The starting design is an 83-residue minibinder with three helices, and its target is a bacterial DUF2237 domain-containing protein.

Target sequence: MNKESQKNNEHLNVLGQKLEVCSCKPLTGWFRDGYCKYDSNDGGNHSICCIMDDNFLKYSKSQGNDLITPMPMYSFPGLKDGDHWCICLDRWRQALLDGLAPMVILEATNIKVLESVSLEKLKEYQFNKK

Starting binder: NEVEIFEDQADIATEEEAKEMYKIVMMTRQRYRRLLKRVKADDELSKSHKKEVKEIVEEWERNFDKMEKIITKRLKELKRNNQ

Predicted starting complex, target first:
């Protein structure tokens, strides 16, 4: 298997650059290494790095995706406003349709997201910290 | 804190719930050990990122030690109460 091909596929963001860390505190990602890496075994496709807000968190819980309640046995701390997290792509797209999608950190969002959401749309939700 | 939240959950757990909590703690512990092994072997990760993950895993190992003691104690209490 070509290492360069796997490296590019696993380690690029939606801007075509090296994928940046999404969060280590809390430690996020399908592999819990802080990155929104893609894996075909990840049924939720946790490839989009978002900054949490209370409206999205309440919405997501109402839709059956409780991101608020701590589950310490799973090392899941419960998310709060301002936390960065690799969320399920379809949950982000659901929230988008209802006008409640959280802001996206493009540098930490996996290039695989572009298969489902255009870069132009993602830029509308780009989080820019002053 | 995470251990305190876990203890509160364990205090109200049924025997079946407590057995499941124990199983999940042990599973998550194993996932973290595999994570550290994977991160250590990854030549593309920076040294600083590897260090940060290692520190977080070590903190969670201490948390899992406490959680295992809590849930083991709870399971003993539940078995005694069922006799």
């Amino acid at each position: 298997m070509n290492k360069e091909s796997q490296k590019n596929n696993e380690h690029l963001n939606v801007l075509g650059q090296k994928l940046e860390v999404c969060s280590c505190k809390p430690l996020t990602g399908w592999f819990r290494d802080g990155y929104c890496k893609y894996d075909s075994n990840d049924g939720g496709n946790h490839s989009i790095c978002c900054i949490m807000d209370d409206n999205f968190l309440k919405y997501s819980k109402s839709q059956g995706n409780d991101l608020i309640t701590p589950m310490p046995m799973y090392s899941f701390p419960g998310l709060k406003d301002g936390d960065h997290w690799c969320i399920c792509l379809d949950r982000w797209r659901q929230a988008l349709l209802d006008g409640l999608a959280p802001m996206v950190i493009l540098e930490a969002t996996n290039i695989k997201v572009l298969e489902s959401v255009s870069l132009e749309k993602l830029k509308e939700y780009q989080f820019n910290k002053k | 804190n995470e251990v305190e939240i876990f203890e509160d959950q364990a205090d109200i757990a049924t025997e079946e719930e407590a057995k499941e909590m124990y199983k999940i703690v042990m599973m998550t512990r194993q996932r973290y050990r595999r994570l550290l092994k994977r991160v250590k072997a990854d030549d593309e990760l920076s040294k600083s990122h590897k260090k940060e993950v290692k520190e977080i895993v070590e903190e969670w190992e201490r948390n899992f030690d406490k959680m295992e003691k809590i849930i083991t104690k709870r399971l003993k209490e539940l078995k005694r109460n069922n006799q």

Every structure and outcome here is a computational prediction, and none has been confirmed by experiment.

The binder sits across target loops. Its first helix and the early part of helix 2 cover the target's P70 to P77 stretch, with binder F6, M21, I24 and V25 gathered around target M73. Later helix 2 residues meet target W30 to D33. Helix 3 runs past target Y35, C24 and L27, then returns to S75 and P72.

Each mutant is made from and compared with the baseline, the best design so far. All substitutions are in the binder.

## Mutant 1: T28R and E44N

Binder T28, in helix 2, hydrogen-bonds to the backbone of target M73 and rests against Y74. Binder loop residue E44 grazes target K18. Does T28R with E44N hurt or help predicted binding?

Result: It hurts greatly. No reliable binding position emerges. Arginine may be too long for the space at 28, though the two effects cannot be separated.

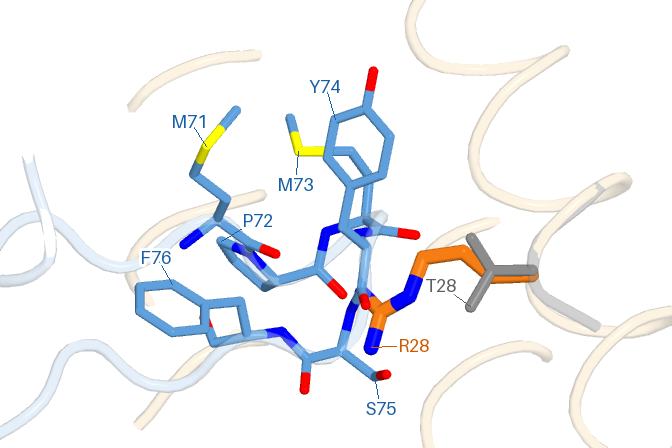
T28R overlaid on the baseline pose near target M73 and Y74, with the old side chain gray, the new one orange and target residues blue. Throughout, dashed lines are the polar contacts of just the one model drawn; the text counts only contacts that most of the models share.

## Mutant 2: R38K and E52Y

Binder R38, in helix 2, lies against target F31 and hydrogen-bonds to its backbone. E52, in helix 3, touches target C24. Is R38K with E52Y a help, a hindrance or neither?

Result: A large predicted hindrance. The binder docks differently, with K38 forming a salt bridge to target E115 near the like-charged K112. Binder Y52 meets target L114, L119 and the V14 backbone. These contacts do not explain why the original pose is lost.

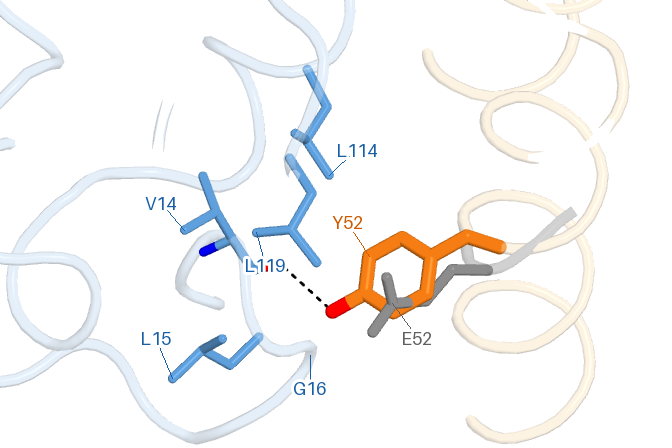
E52Y near target V14, L114 and L119, with the old binder overlaid on the new pose.

## Mutant 3: T28S

Binder T28 meets both the target's M73 backbone and Y74. With T28S, does the binder become less sticky?

Result: Yes, it is predicted to be less sticky. Serine keeps the hydrogen bond but loses the Y74 contact, suggesting that threonine's methyl group supplies useful packing.

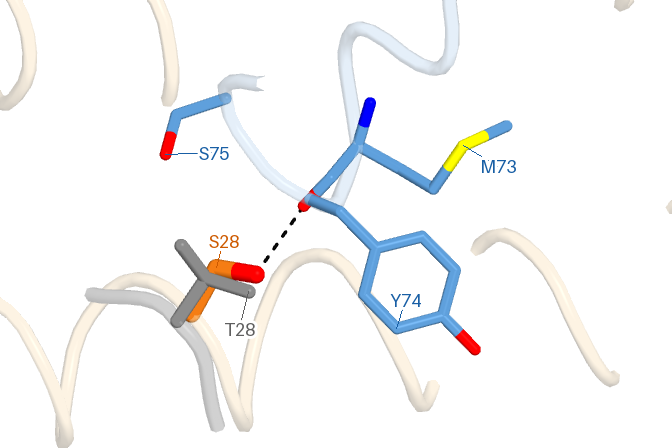
T28S beside target M73, Y74 and S75.

## Mutant 4: I5S and L35S

Binder I5, in helix 1, touches target P70 and P72, while L35, in helix 2, touches target R32 and D33. Do I5S and L35S make a stronger binder than the baseline, or a weaker one?

Result: A far weaker one, by prediction, with no dependable pose. Two small polar serines probably remove too much hydrophobic packing, although the share of each is unknown.

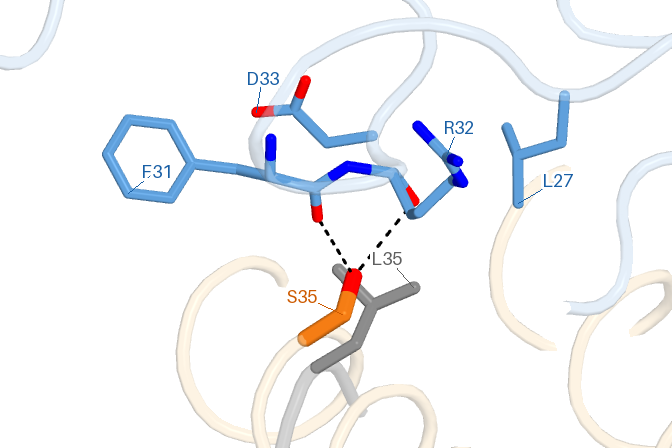
L35S beside target L27, F31, R32 and D33.

## Mutant 5: I24F and I56V

Binder I24, in helix 2, sits against target M73 and Y74. I56, in helix 3, meets target C24 and L27. Does I24F with I56V hurt or help?

Result: It hurts predicted binding badly, and the binder's placement becomes uncertain. Phenylalanine may crowd one patch, or the shorter valine may underfill the other.

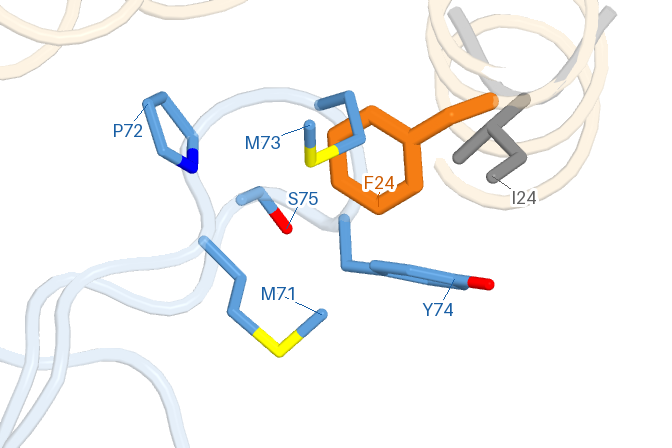
I24F overlaid on the baseline pose near target M73 and Y74.

## Mutant 6: I5L and E52D

Binder I5 contacts target P70 and P72, and binder E52 contacts target C24. What is your verdict on I5L with E52D: help, hindrance or neither?

Result: A major predicted hindrance, leaving no convincing pose. Both substitutions preserve chemical character, so shape or reach probably matters at one or both positions.

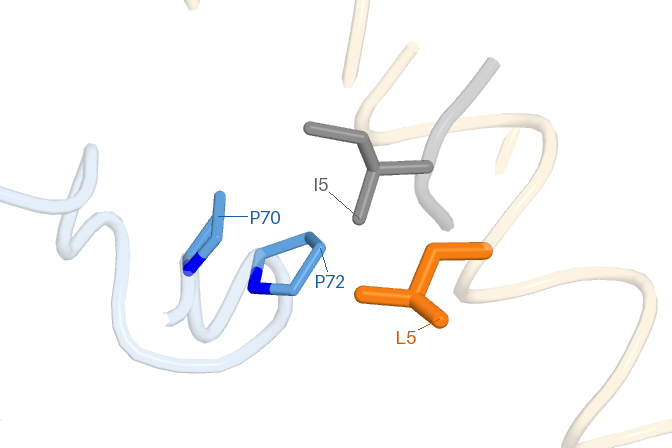
I5L beside target P70 and P72.

## Mutant 7: I56T

Binder I56 lays a hydrophobic side chain against target C24 and L27. Does I56T make the binder less sticky?

Result: Yes, predicted stickiness falls. Threonine keeps the L27 contact and hydrogen-bonds to the C24 backbone. Some contacts form elsewhere, but binder M27 and R38 lose their packing, and binder R31 loses its bond to target W30. The new hydrogen bond apparently cannot replace isoleucine's nonpolar bulk.

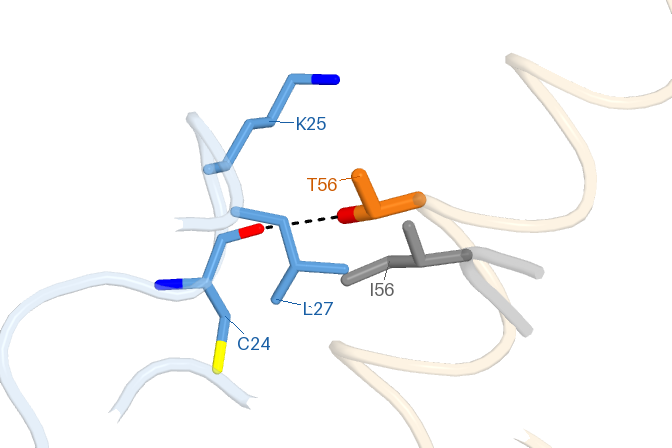
I56T beside target C24, K25 and L27.

## Mutant 8: F6N and R38P

Binder F6, in helix 1, covers target P72 and M73, while binder R38 engages target F31. Is the F6N and R38P mutant a stronger binder or a weaker one?

Result: A much weaker one is predicted, and it cannot be placed reliably. Asparagine removes an aromatic surface and proline tends to disrupt helices, so either could be responsible.

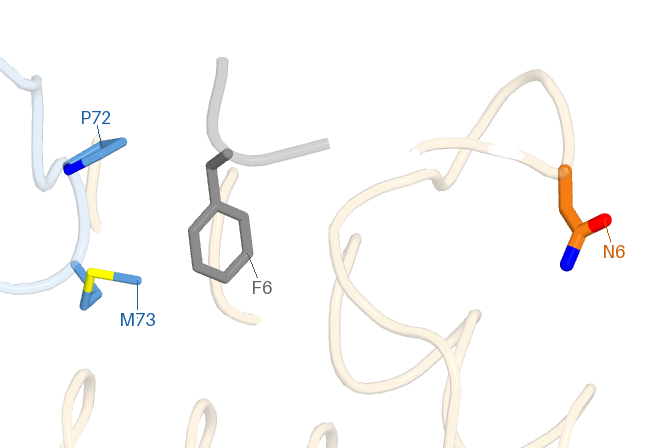
F6N overlaid on the baseline pose near target P72 and M73.

## Mutant 9: R38Y

Binder R38 offers target F31 both packing and a backbone hydrogen bond. Does R38Y hurt or help?

Result: It hurts predicted binding. Tyrosine finds no consistent target contact, and binder R31 loses its bond to the target's W30 backbone. A rigid ring seems a poor substitute for arginine's flexible reach and hydrogen-bond donors.

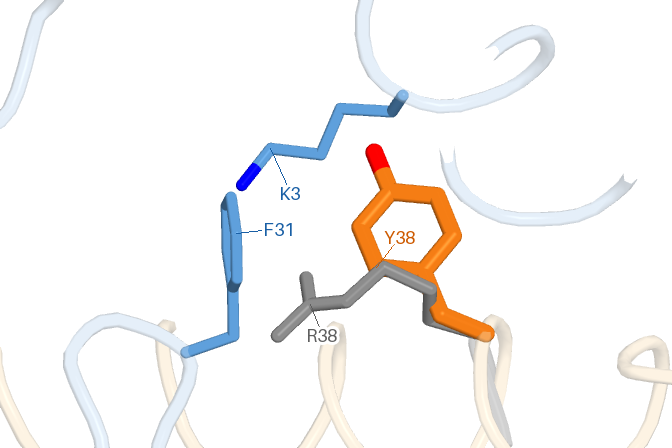
R38Y with target K3 and F31.

## Mutant 10: E2K and R38S

Binder E2, in helix 1, touches target P77, and binder R38 reaches target F31. Is E2K with R38S a help, a hindrance or neither?

Result: A severe predicted hindrance, with no trustworthy pose. Serine is probably too short to do arginine's job, but the charge reversal at 2 may also contribute.

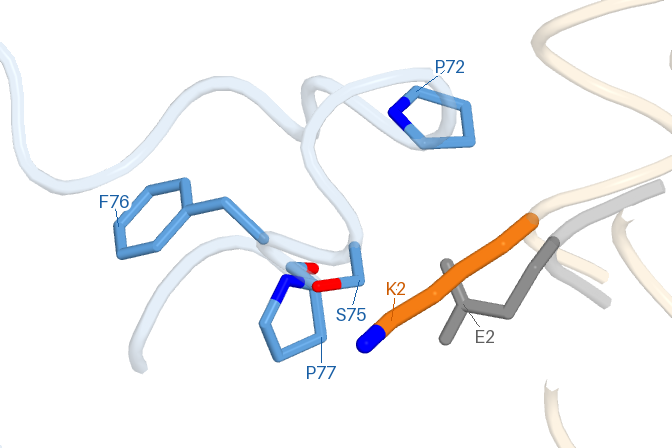
E2K overlaid on the baseline pose near target P72, S75, F76 and P77.

## Mutant 11: D42R

Binder D42, in a loop, only brushes target K37. With D42R, does the binder become less sticky?

Result: Yes, far less sticky in the prediction, and its position is unresolved. So faint a contact hardly explains the loss. Repulsion from target K37 or a disturbed binder loop are possible causes.

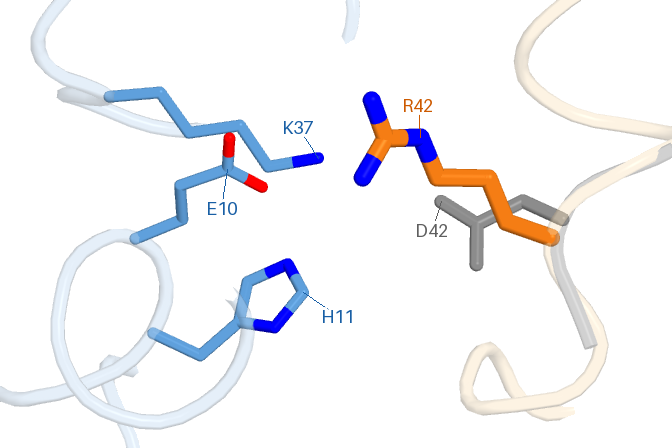
D42R overlaid on the baseline pose near target E10, H11 and K37.

## Mutant 12: I24F and T28Y

Binder I24 and T28, one helical turn apart, both meet target M73 and Y74. Do I24F and T28Y give a stronger binder or a weaker one?

Result: A far weaker one, as modelled, without a reliable pose. Two added rings may overcrowd this patch, though neither is tested alone.

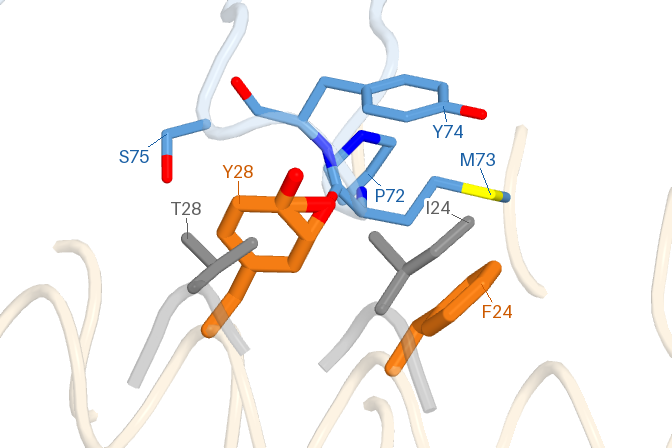
T28Y and I24F beside target P72, M73, Y74 and S75.

## Mutant 13: M67L

Binder M67, in helix 3, leans on target P72. Does M67L hurt or help?

Result: It hurts predicted binding sharply, and no clear docking position remains. Branched leucine may lack the reach and flexibility that let methionine fit.

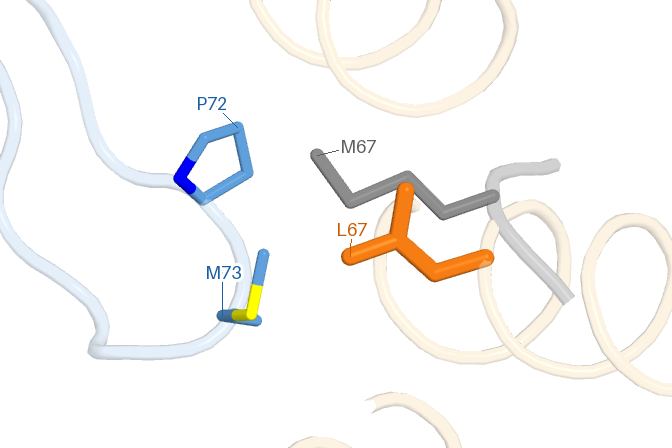
M67L beside target P72 and M73.

## Mutant 14: E2L and T28N

Binder E2 touches target P77, while binder T28 meets the target's M73 backbone and Y74. What is your verdict on E2L with T28N: help, hindrance or neither?

Result: A predicted help, and both substitutions enter the baseline. Binder L2 spreads across target P72, S75, F76 and P77, while N28 preserves threonine's contacts. Binder Y32 now rests on target Y74 and bonds to its backbone instead of to S75. Binder V53 gains target L27, and binder M27 loses target Y74. Broader hydrophobic packing plausibly helps, but neither substitution can be credited alone.

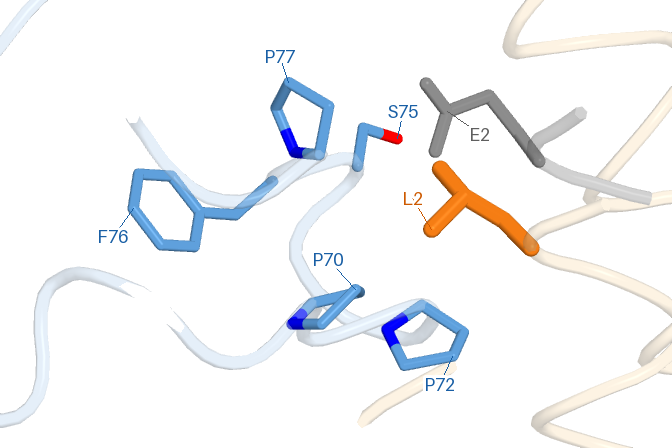
E2L beside target P70, P72, S75, F76 and P77.

## Mutant 15: R31K

In the new baseline, binder R31 on helix 2 makes only glancing contact with target W30. Does R31K make the binder less sticky?

Result: No, it is predicted to be about equally sticky, and the baseline keeps R31. Lysine makes no lasting target contact, so there was probably little to lose.

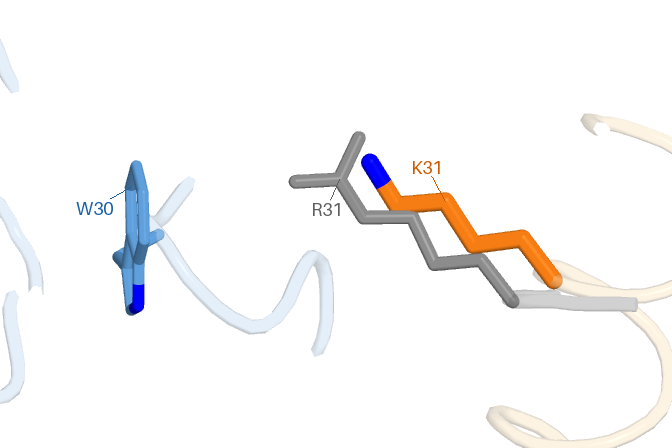
R31K beside target W30.

## Mutant 16: V57I

Binder V57, in helix 3, has no regular contact with the target. Is the V57I mutant a stronger binder than the baseline, or a weaker one?

Result: A much stronger one is predicted, and V57I joins the baseline. Isoleucine reaches target L27, its extra carbon probably filling a hydrophobic gap. Binder L35 gains target F31, and binder V39 gains target D33. The improvement comes even though binder R38 loses its backbone bond to target F31 and nears the positive target K37.

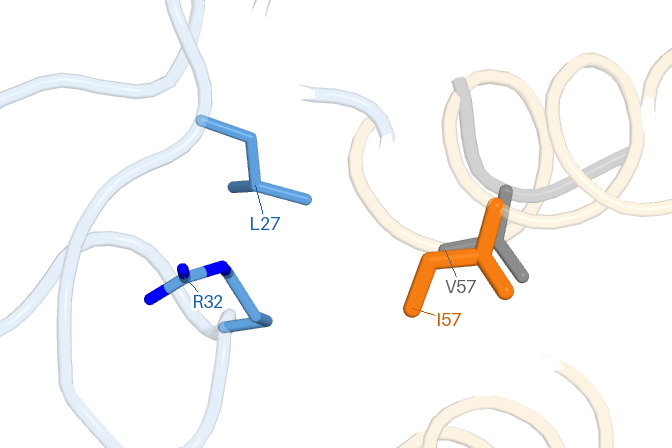
V57I beside target L27 and R32.

## Mutant 17: L2M

Binder L2 now nestles against target P72, S75 and F76. Does L2M hurt or help?

Result: It hurts predicted binding greatly. Methionine shifts to target P70, P72 and P77. Binder Y32's hydrogen bond returns from target Y74 to S75, while binder V25 and N28 lose packing against target M73 and Y74, respectively. Leucine's branched shape may seat this whole loop better.

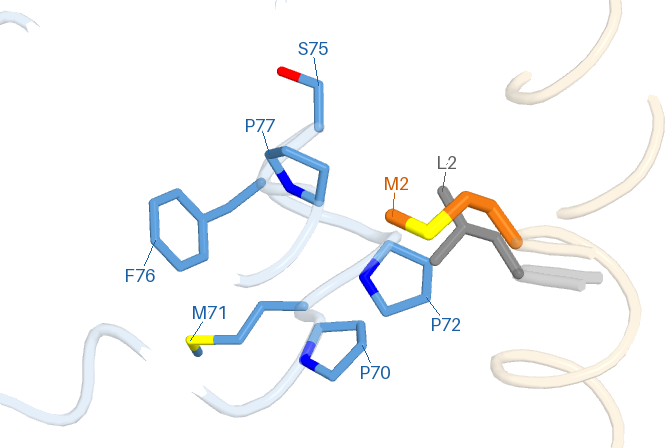
L2M beside target P70, P72, S75, F76 and P77.

## Mutant 18: W60Y

Binder W60, in helix 3, spans target L27, R32 and S75. Is W60Y a help, a hindrance or neither?

Result: A predicted hindrance. Tyrosine retains only S75. Binder Y32 also loses target Y74, and binder R38 loses target F31. Tryptophan's larger ring system appears to bridge the two target patches.

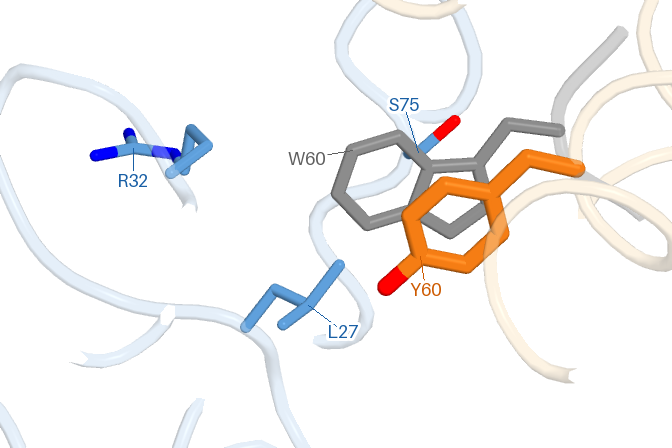
W60Y beside target L27, R32 and S75.

## Mutant 19: R34P and L35A

In helix 2, binder R34 has no stable target contact, while L35 lies against target F31 and R32. With R34P and L35A, does the binder become less sticky?

Result: Yes, it is expected to be far less sticky. Binder P34 stays out of contact and A35 touches target D33 instead. Among wider shifts, binder L2 leaves target S75 and F76 for P70. A helix distorted by proline, lost leucine packing or both could explain this.

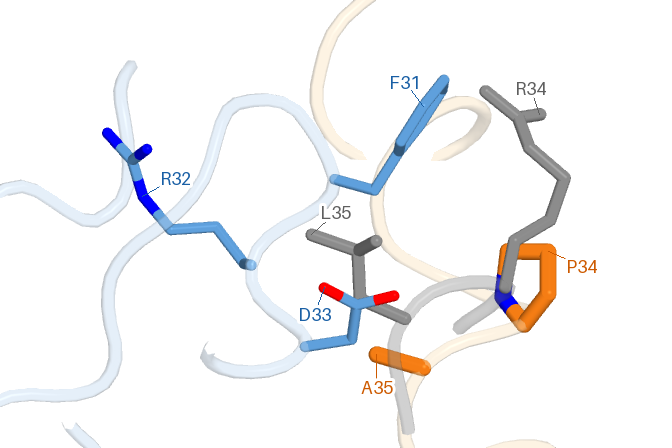
L35A and R34P near target F31, R32 and D33, with the old binder overlaid on the new pose.

## What the predictions favor

The best design carries E2L, T28N and V57I. It has a confidently modelled interface and is predicted to bind far better than the start.

Final binder: NLVEIFEDQADIATEEEAKEMYKIVMMNRQRYRRLLKRVKADDELSKSHKKEVKEIIEEWERNFDKMEKIITKRLKELKRNNQ

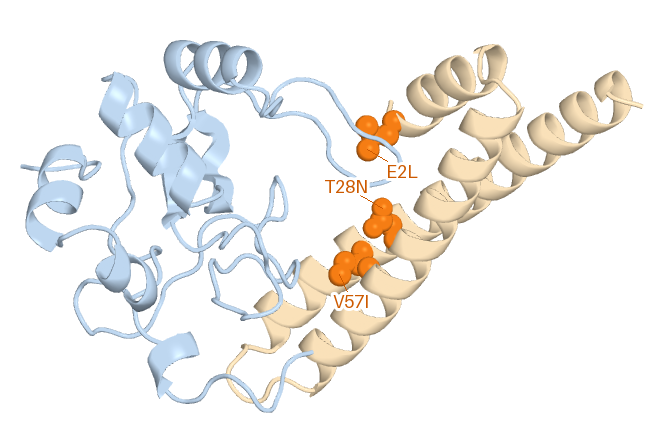
The final complex, with the target pale blue, the binder pale orange and side chains that differ from the start as orange spheres.

At the target's P70 to P77 loop, the predictions favor closely fitted hydrophobic side chains. Binder L2, I5, F6, I24 and M67 line this patch, and methionine and leucine are not interchangeable at 2 or 67. Binder position 28 suits a compact polar residue, asparagine or threonine, that both bonds to the target's M73 backbone and touches Y74. Binder Y32 adds an aromatic contact and another backbone bond.

Around target L27, the predictions favor nonpolar bulk: isoleucine at binder 56 and 57, and tryptophan at 60. V57I is the only gain traced to a single substitution. Near target F31, they support keeping binder L35 and the long, hydrogen-bonding R38, whereas binder position 31 tolerates lysine.

The predictions disfavor shrinking packed side chains to small polar ones and putting arginine at binder 42. Paired substitutions also caution, less conclusively, against bulky residues at binder 24 and 28 and against prolines in helix 2.